# Designing a minibinder for a LysR substrate-binding domain

Our target was the LysR substrate-binding domain-containing protein from Vibrio parahaemolyticus.

Target sequence: MHYFPLNLNKNLVQRKVGKDMSVMVCRKDHPINNESISLETIASYPLAIHLQKHWNERQDKLSRLLLSHGIDFKVKLKTTHINVIINAVETTDLLFPCSIYIAEQLGEKFSYITSSDEVFLPLQEKEFGFIYDKAYKNDPMIVWLHSTI

Starting binder: LRLIILELLEEFAEFVLERLEDREDGFAVGLAYGPPNASVPDGVDWDSGELLEYYDEDQDSIIFVVSKPPPQ

Computed backbone of the complex, before any changes:
Amino acid sequence: MHYFPLNLNKNLVQRKVGKDMSVMVCRKDHPINNESISLETIASYPLAIHLQKHWNERQDKLSRLLLSHGIDFKVKLKTTHINVIINAVETTDLLFPCSIYIAEQLGEKFSYITSSDEVFLPLQEKEFGFIYDKAYKNDPMIVWLHSTI
Amino acid sequence: LRLIILELLEEFAEFVLERLEDREDGFAVGLAYGPPNASVPDGVDWDSGELLEYYDEDQDSIIFVVSKPPPQ
């Protein structure tokens, strides 16, 4: 009989499997590409926000950062449908905060901006990982999870 | 699956939970997203058999926990 010791939570390990950061997607010829990047510069353009169904009571990370610095901004588009956002960004001056992984898939009609300025640190360093009991490191489910990344 | 997982983490957690239904033993796993070195909060229920969400506002981190409790 196999016994799973869930009561031994002190044996939990976290295995980091990927990194992420938030960037600002815009149309290729967007004027922000010729500007110094600051919170004020970003806030001078309207935002498009992708609503994530499971976090819809929380503001997106960029809006929270702007609010924490007392900077006014405007959300002109907010939707669960990311394709609506992509189409709107292509033809307007909207800025779209999203994962760098999305931004890199969008092709030549788009660019994205980032900044290494310390003020943007809350947007930049995120990690994805798995948490499990270390006794199960060779469990077929754990092996499978790592292979999906 | 890589980029979809990062944008749709909760849906991936639901997929993993469905895969646990075939197990005959207890099992649990957390799917975490947050800054480096974010800690796991106290009081996480690793035995519920449901998808649970733990958001830590101070660390700006989220953990989805899925499990199958051991047979009794």
């Amino acid at each position: 009989m196999h016994y799973f010791p869930l009561n031994l939570n002190k044996n939990l390990v976290q295995r980091k499997v990927g990194k992420d950061m938030s960037v600002m997607v815009c149309r290729k010829d967007h004027p922000i590409n010729n500007e110094s990047i600051s919170l004020e510069t970003i806030a001078s353009y309207p935002l498009a926000i992708h609503l994530q169904k499971h976090w819809n009571e929380r503001q997106d990370k960029l809006s929270r950062l702007l609010l924490s610095h007392g900077i006014d901004f405007k959300v002109k588009l907010k939707t669960t449908h990311i394709n609506v956002i992509i189409n709107a960004v292509e033809t307007t001056d909207l800025l779209f905060p999203c994962s760098i992984y999305i931004a890199e898939q969008l092709g030549e009609k788009f660019s994205y901006i980032t900044s290494s300025d310390e003020v943007f640190l809350p947007l930049q360093e995120k990690e994805f990982g798995f948490i499990y009991d270390k006794a199960y490191k060779n469990d077929p489910m754990i092996v499978w999870l790592h292979s999906t990344i | 699956l890589r980029l979809i997982i990062l944008e749709l983490l909760e849906e991936f957690a639901e997929f993993v939970l469905e895969r646990l239904e075939d197990r005959e033993d207890g099992f649990a796993v957390g799917l975490a997203y947050g800054p480096p070195n974010a800690s796991v909060p106290d009081g996480v229920d690793w035995d519920s058999g449901e998808l649970l969400e733990y958001y830590d506002e101070d660390q700006d981190s989220i953990i989805f926990v899925v499990s199958k409790p051991p047979p009794q």

Every structure and outcome here came from a predictive model, and real binding may differ.

## The helix and the paired strand

The first step combined L3F+F12W+R23V+G34L. Binder L3 rested on target Y101, F12 on target W144 and L145, R23 formed a salt bridge with target D139, and G34 paired with the backbone of target E127. Predicted association was strongly disfavored relative to the start, which remained the running best. The model could not place this variant reliably. Perhaps leucine disturbed the strand pairing, but any of these substitutions could have contributed.

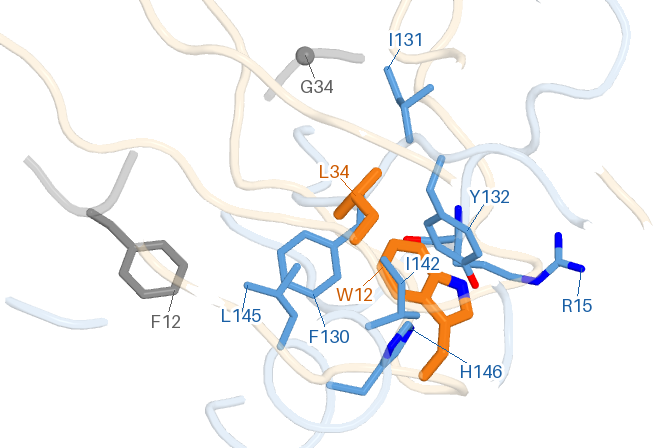
F12W and G34L, overlaid on the earlier pose near target R15, F130 and L145, with old side chains gray, new ones orange and target residues blue. These views use one predicted model apiece and draw its polar contacts as dashes; the text goes by what most predictions agree on, which may be fewer bonds.

Next came L6I+P36E, where L6 had touched target D20 and F128, and P36 target E127. The pair was neutral for predicted binding and was dropped. I6 only grazed the target, and E36 put a like charge beside target E127, apparently at little net cost.

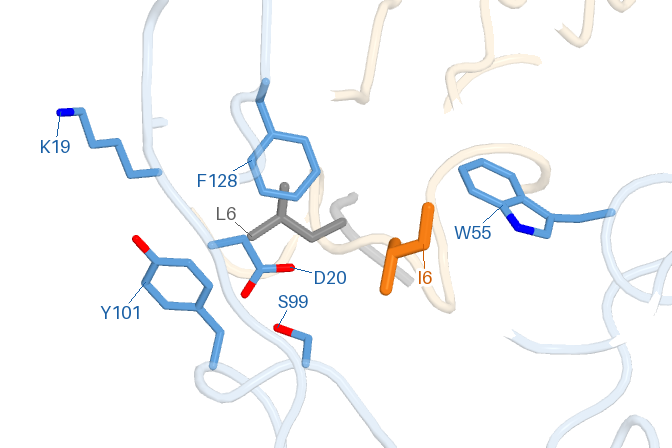
L6I near target D20, S99 and F128.

In E7K+Y55F, both original residues made hydrogen bonds, E7 to the backbone of target S99 and Y55 to target R64. The modelled grip stayed as it was, and so did the running best. K7 found no lasting partner and F55 leaned on target W55, suggesting that neither bond was essential.

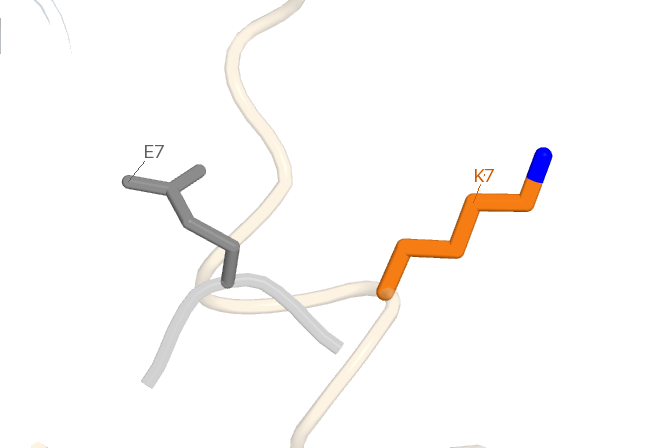
E7K, with the old binder overlaid on the new pose.

## The N-terminal loop and the helix

I4S replaced a loop residue that had no persistent contact with the target. Relative to the running best, predicted binding improved, and S4 was carried forward. The serine hydrogen-bonded to target Q52, and the binder shifted, bringing its L1 onto target I102 and L106. A smaller side chain probably let this end settle against the target.

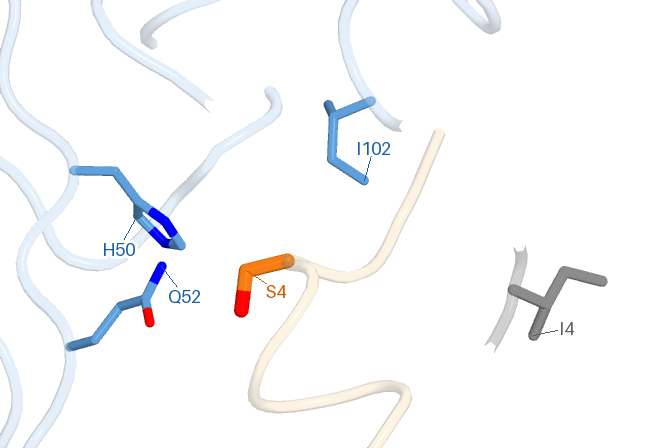
I4S near target H50, Q52 and I102, with the old binder overlaid on the new pose.

L20I changed a helix residue lying against target M141. With isoleucine present, the computed hold was unchanged, so leucine stayed. I20 reached the same methionine, which seemed to accept either hydrophobic shape.

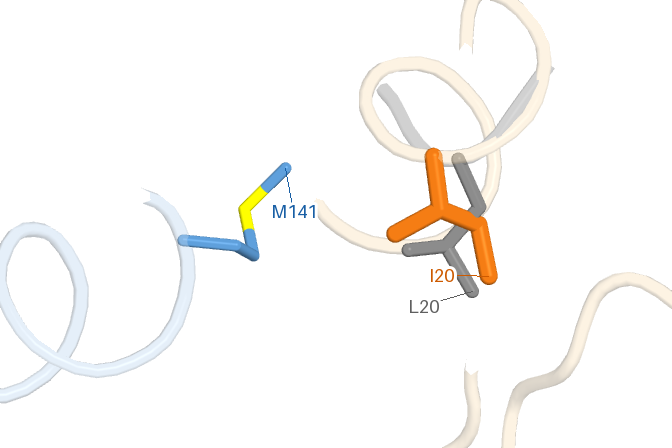
L20I beside target M141.

Then came L3F+I5E+L9F+D47E. L3 had brushed target I82 and I102, I5 and L9 shared target F128, and D47 lacked a steady partner. Predicted association was disfavored relative to the running best, and the set was discarded. F3 and F9 now met target F128, while E5 hydrogen-bonded to target Q52 and E47 touched target P5. Binder L1 left its hydrophobic patch, so a rearranged N-terminus may have been the cost.

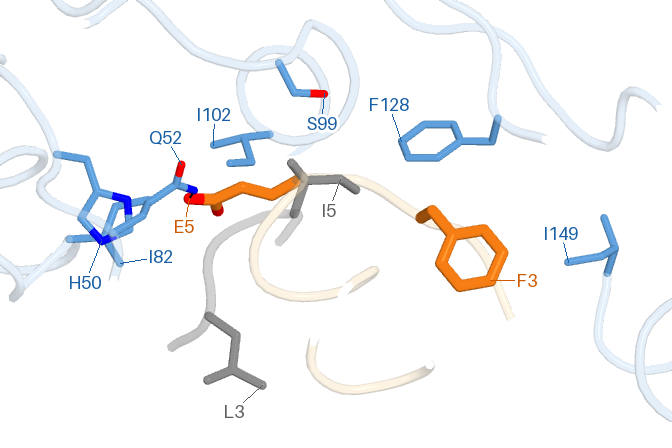
I5E and L3F among target Q52, I102, F128 and I149.

## The strands and their flanking loops

Before A32Y+I62V, A32 paired with the backbone of target G129 and touched target I131, while I62 lay on target W55. The combination was computed to be neutral for binding and was not kept. Y32 preserved the pairing and spread across target Q14 and E127 through I131, and V62 stayed on the tryptophan. Contacts lost near the binder's N-terminus may have offset the extra coverage.

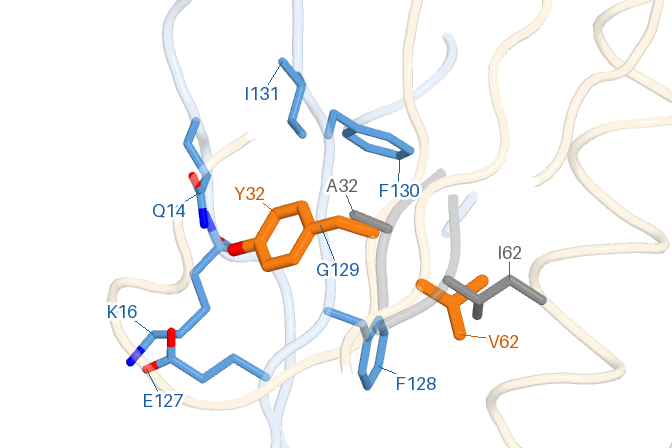
A32Y and I62V, with target Q14, G129 and I131.

The binder was next altered by L3K+G30A+A32F+Q59D. L3 had skimmed target I82 and I102, G30 and A32 paired with target I131 and G129, and Q59 had no regular contact. The predicted grip was about the same, and nothing was carried forward. A30 and F32 kept their backbone bonds, D59 gained one to target K126, and K3 remained peripheral. The strand apparently had room for a methyl at position 30 and a ring at 32.

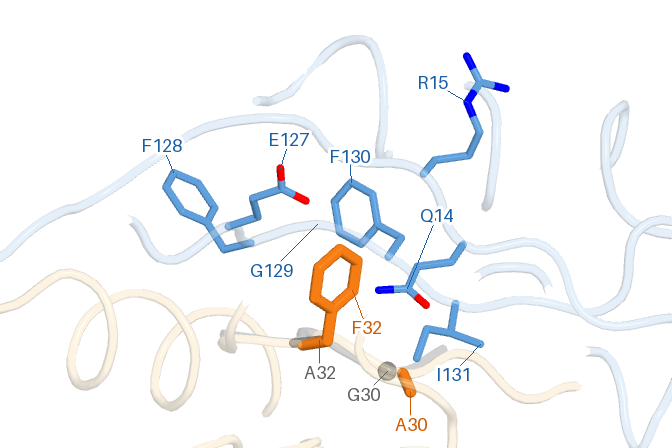
A32F and G30A along target Q14, G129 and I131.

In R19W+F27K+W46L+I63M, R19 had lain on target W144, and F27 among target Y136, D139, M141 and I142. W46 and I63 shared target I131, with W46 also on target L12. Modelled binding deteriorated, so the running best stood. In a shifted pose, W19 took over much of the old F27 site, K27 touched target D133 and Y136, and L46 moved to target N9. Losing the original aromatic packing was a plausible cause, though it was not isolated.

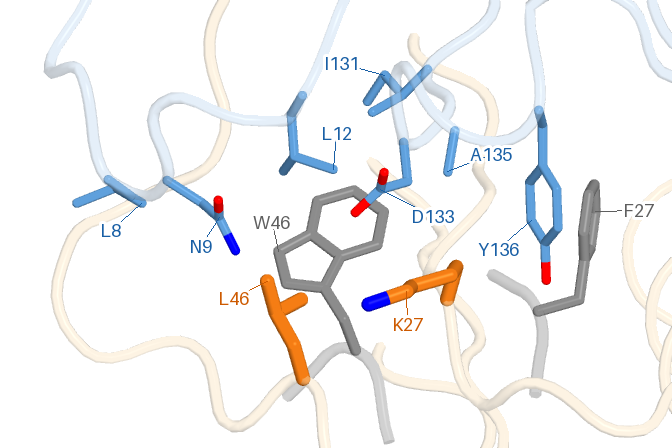
F27K and W46L near target N9, L12, D133 and Y136.

## Along the helix and across the strand

I5P+F12L changed the start of the helix, where I5 touched target S99 and F128, and its middle, where F12 touched target W144 and L145. With both present, the predicted hold tightened greatly, making this the running best. P5 nestled against target D20, Y101 and F128, and binder L12 kept the phenylalanine's partners and also touched target T148. Proline often suits a helix's first turn, and leucine may have fitted the target helix more easily, but the credit belonged to the pair.

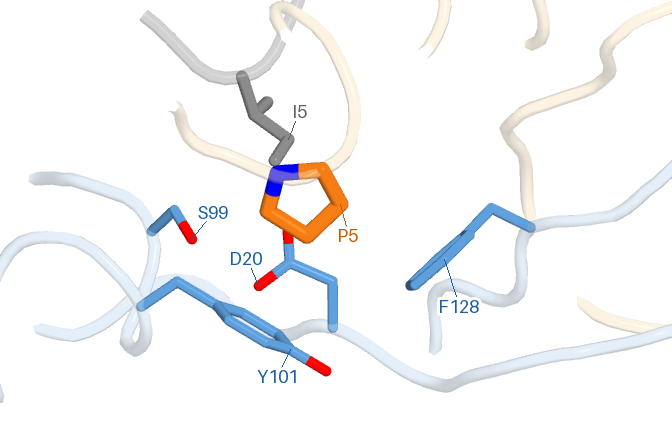
I5P near target D20, Y101 and F128, with the old binder overlaid on the new pose.

S4P+S39E replaced two loop serines, S4 on target I102 and S39 without a stable contact. Computed association was on par with the running best, and the serines stayed. P4 touched target S99 and I102, while E39 remained free. Compactness at position 4 therefore seemed to matter more than a hydroxyl.

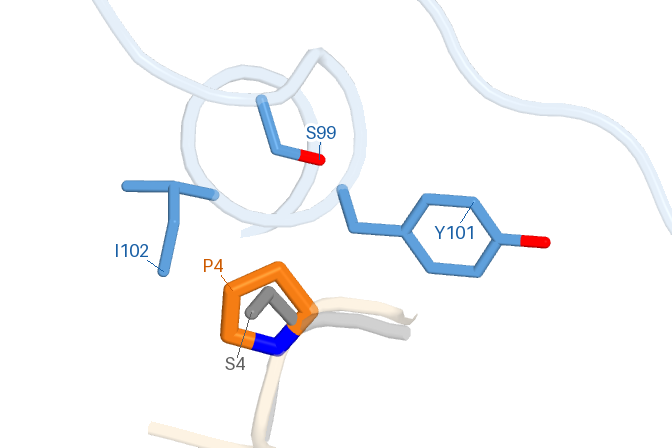
S4P beside target S99, Y101 and I102.

Now consider L1S+G30V+G34K+D47F. L1 had sat among target I82, Q105 and L106, the glycines paired with target I131 and E127, and D47 was unengaged. The set was highly unfavorable for predicted binding and was rejected. No dependable pose emerged, leaving no contacts to explain it. As in the first step, G34 had acquired a large side chain, which made it a suspect without proving the case.

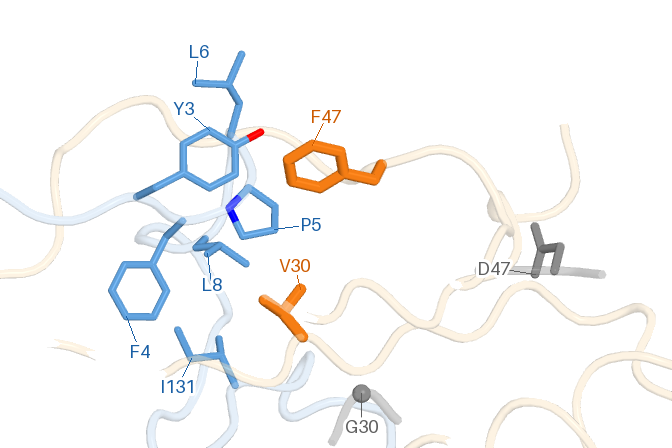
G30V and D47F with target F4, P5 and I131.

With R2S+F15E+V44I+S61I, the residues replaced were R2, whose backbone bonded to target Q105, F15 on target W144, and two without steady partners. The modelled grip was left as it was, and the set was not adopted. S2 kept the backbone bond and E15 still lay on the tryptophan, so neither original side chain appeared necessary.

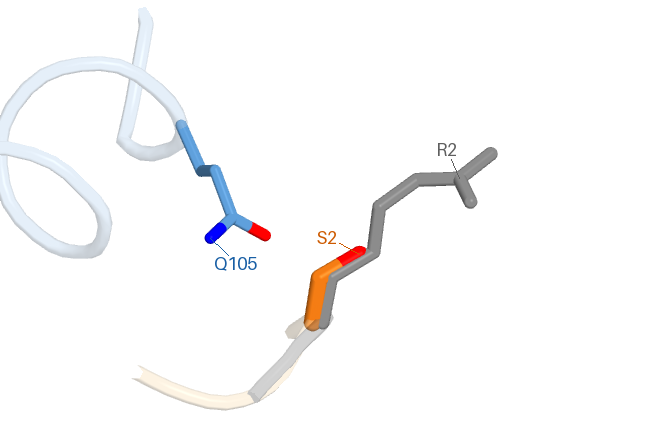
R2S beside target Q105.

S4Y+L31W enlarged S4, which rested on target I102, and L31, which rested on target F130. Relative to the running best, predicted binding deteriorated sharply, and both were dropped. Y4 hydrogen-bonded to target H50 and touched several neighbors, and W31 reached target L145. Meanwhile binder L12 lost target T148, and binder V29 lost target Y132. Either ring may have crowded the interface despite adding contacts.

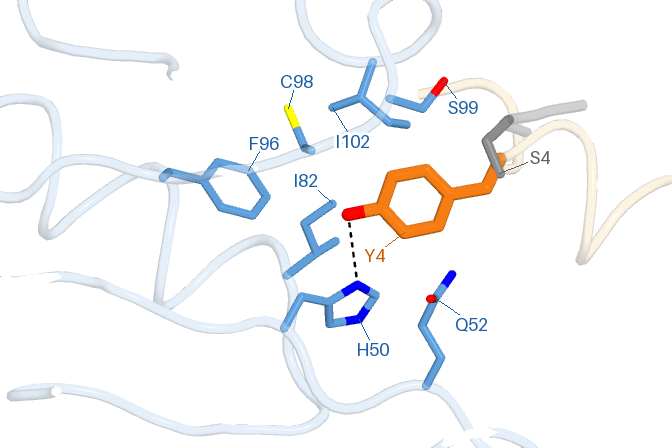
S4Y among target H50, Q52, C98 and I102.

## The strand and the rim of the interface

F27V+A28M altered the beginning of the strand, where F27 occupied its site by target Y136 and I142, and A28 grazed target Y132 and Y136. With these in place, the predicted hold stayed level, and the running best was retained. V27 no longer reached target I142, but M28 lay across target Y132, D133 and Y136, possibly compensating.

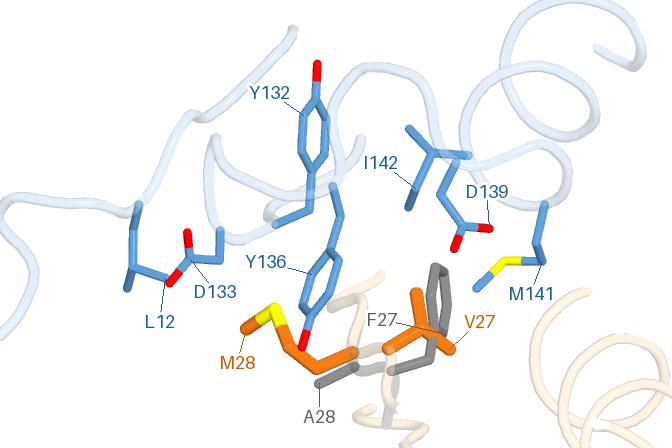
F27V and A28M near target Y132, Y136 and I142.

A28S changed that same lightly engaged alanine alone. Modelled association matched the running best, and alanine stayed. Serine also just brushed target Y132 and Y136, presumably too lightly for its polarity to matter.

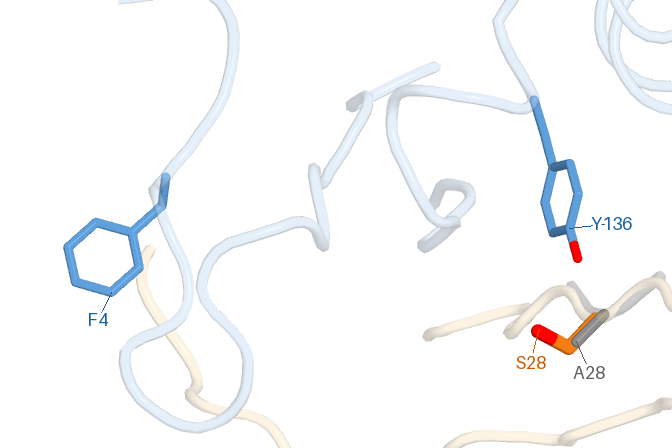
A28S near target F4 and Y136.

R2S+S61E replaced R2, beside target Q105, and the unengaged S61. It was neutral for predicted binding and was set aside. E61 scarcely reached target Q14, while S2 retained the bond to target Q105, as one might expect of a bond made through the backbone.

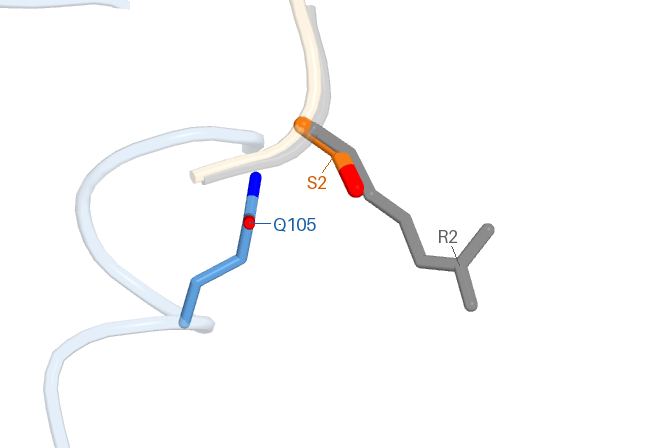
R2S next to target Q105.

The binder was then altered by L1Q+G26L. L1 had touched target I82, Q105 and L106, and the G26 backbone bonded to target Y136. The computed grip was essentially unchanged, and neither substitution was kept. L26 preserved its bond, but Q1 came away from the target, suggesting that the terminal packing was dispensable in this background.

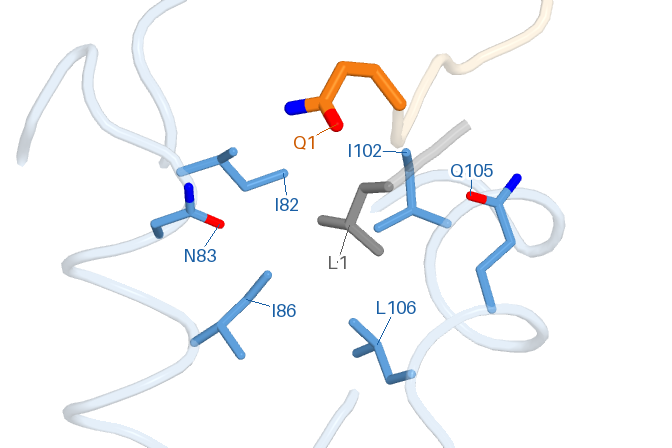
L1Q near target I82, Q105 and L106.

In F15E+A32Y+P35G+E53Y, F15 had rested on target W144, A32 paired with target G129, P35 skimmed target E125 and K126, and E53 hydrogen-bonded to target H54. With all four present, the predicted hold tightened, and this became the running best. Y32 hydrogen-bonded to target Q14 and covered target F128 through I131, Y53 lay against target H54, and E15 and G35 kept their predecessors' contacts. The tyrosines may have helped, but A32Y and F15E had each appeared in neutral combinations, so no single substitution could be credited.

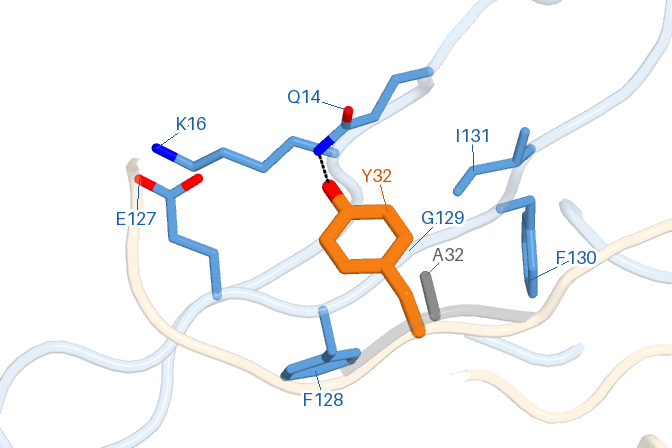
A32Y among target Q14, F128, G129 and I131.

## The interface as a whole

The best design overall carried I4S+I5P+F12L+F15E+A32Y+P35G+E53Y. It had a confidently modelled interface and was predicted to bind far better than the start.

Final binder: LRLSPLELLEELAEEVLERLEDREDGFAVGLYYGGPNASVPDGVDWDSGELLYYYDEDQDSIIFVVSKPPPQ

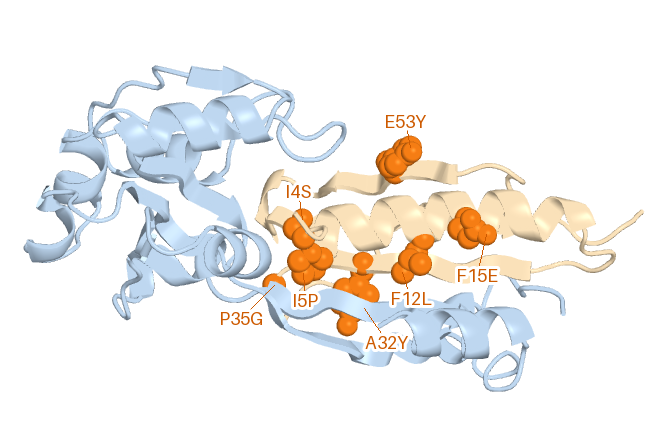
The final complex, with the target pale blue, the binder pale orange and side chains that differ from the start as orange spheres.

So what did this target want? The predictions favored a strand pairing through binder positions 30, 32 and 34 with target I131, G129 and E127. That meant glycine or alanine at 30, room for an aromatic at 32, and glycine at 34. They also favored a compact residue at 4, followed by a helix presenting P5 and L9 to target F128, and binder L12 and V16 to the hydrophobic surface around target L145. Binder F27, W46 and Y53 supplied aromatic packing, while R23 and D60 met opposite charges on the target.

The predictions disfavored combinations that put large side chains at 34, bulky rings at 4 and 31, or glutamate at 5, or that removed the aromatics at 27 and 46. Each of those warnings came from substitutions made together, so each applied most securely to its whole combination.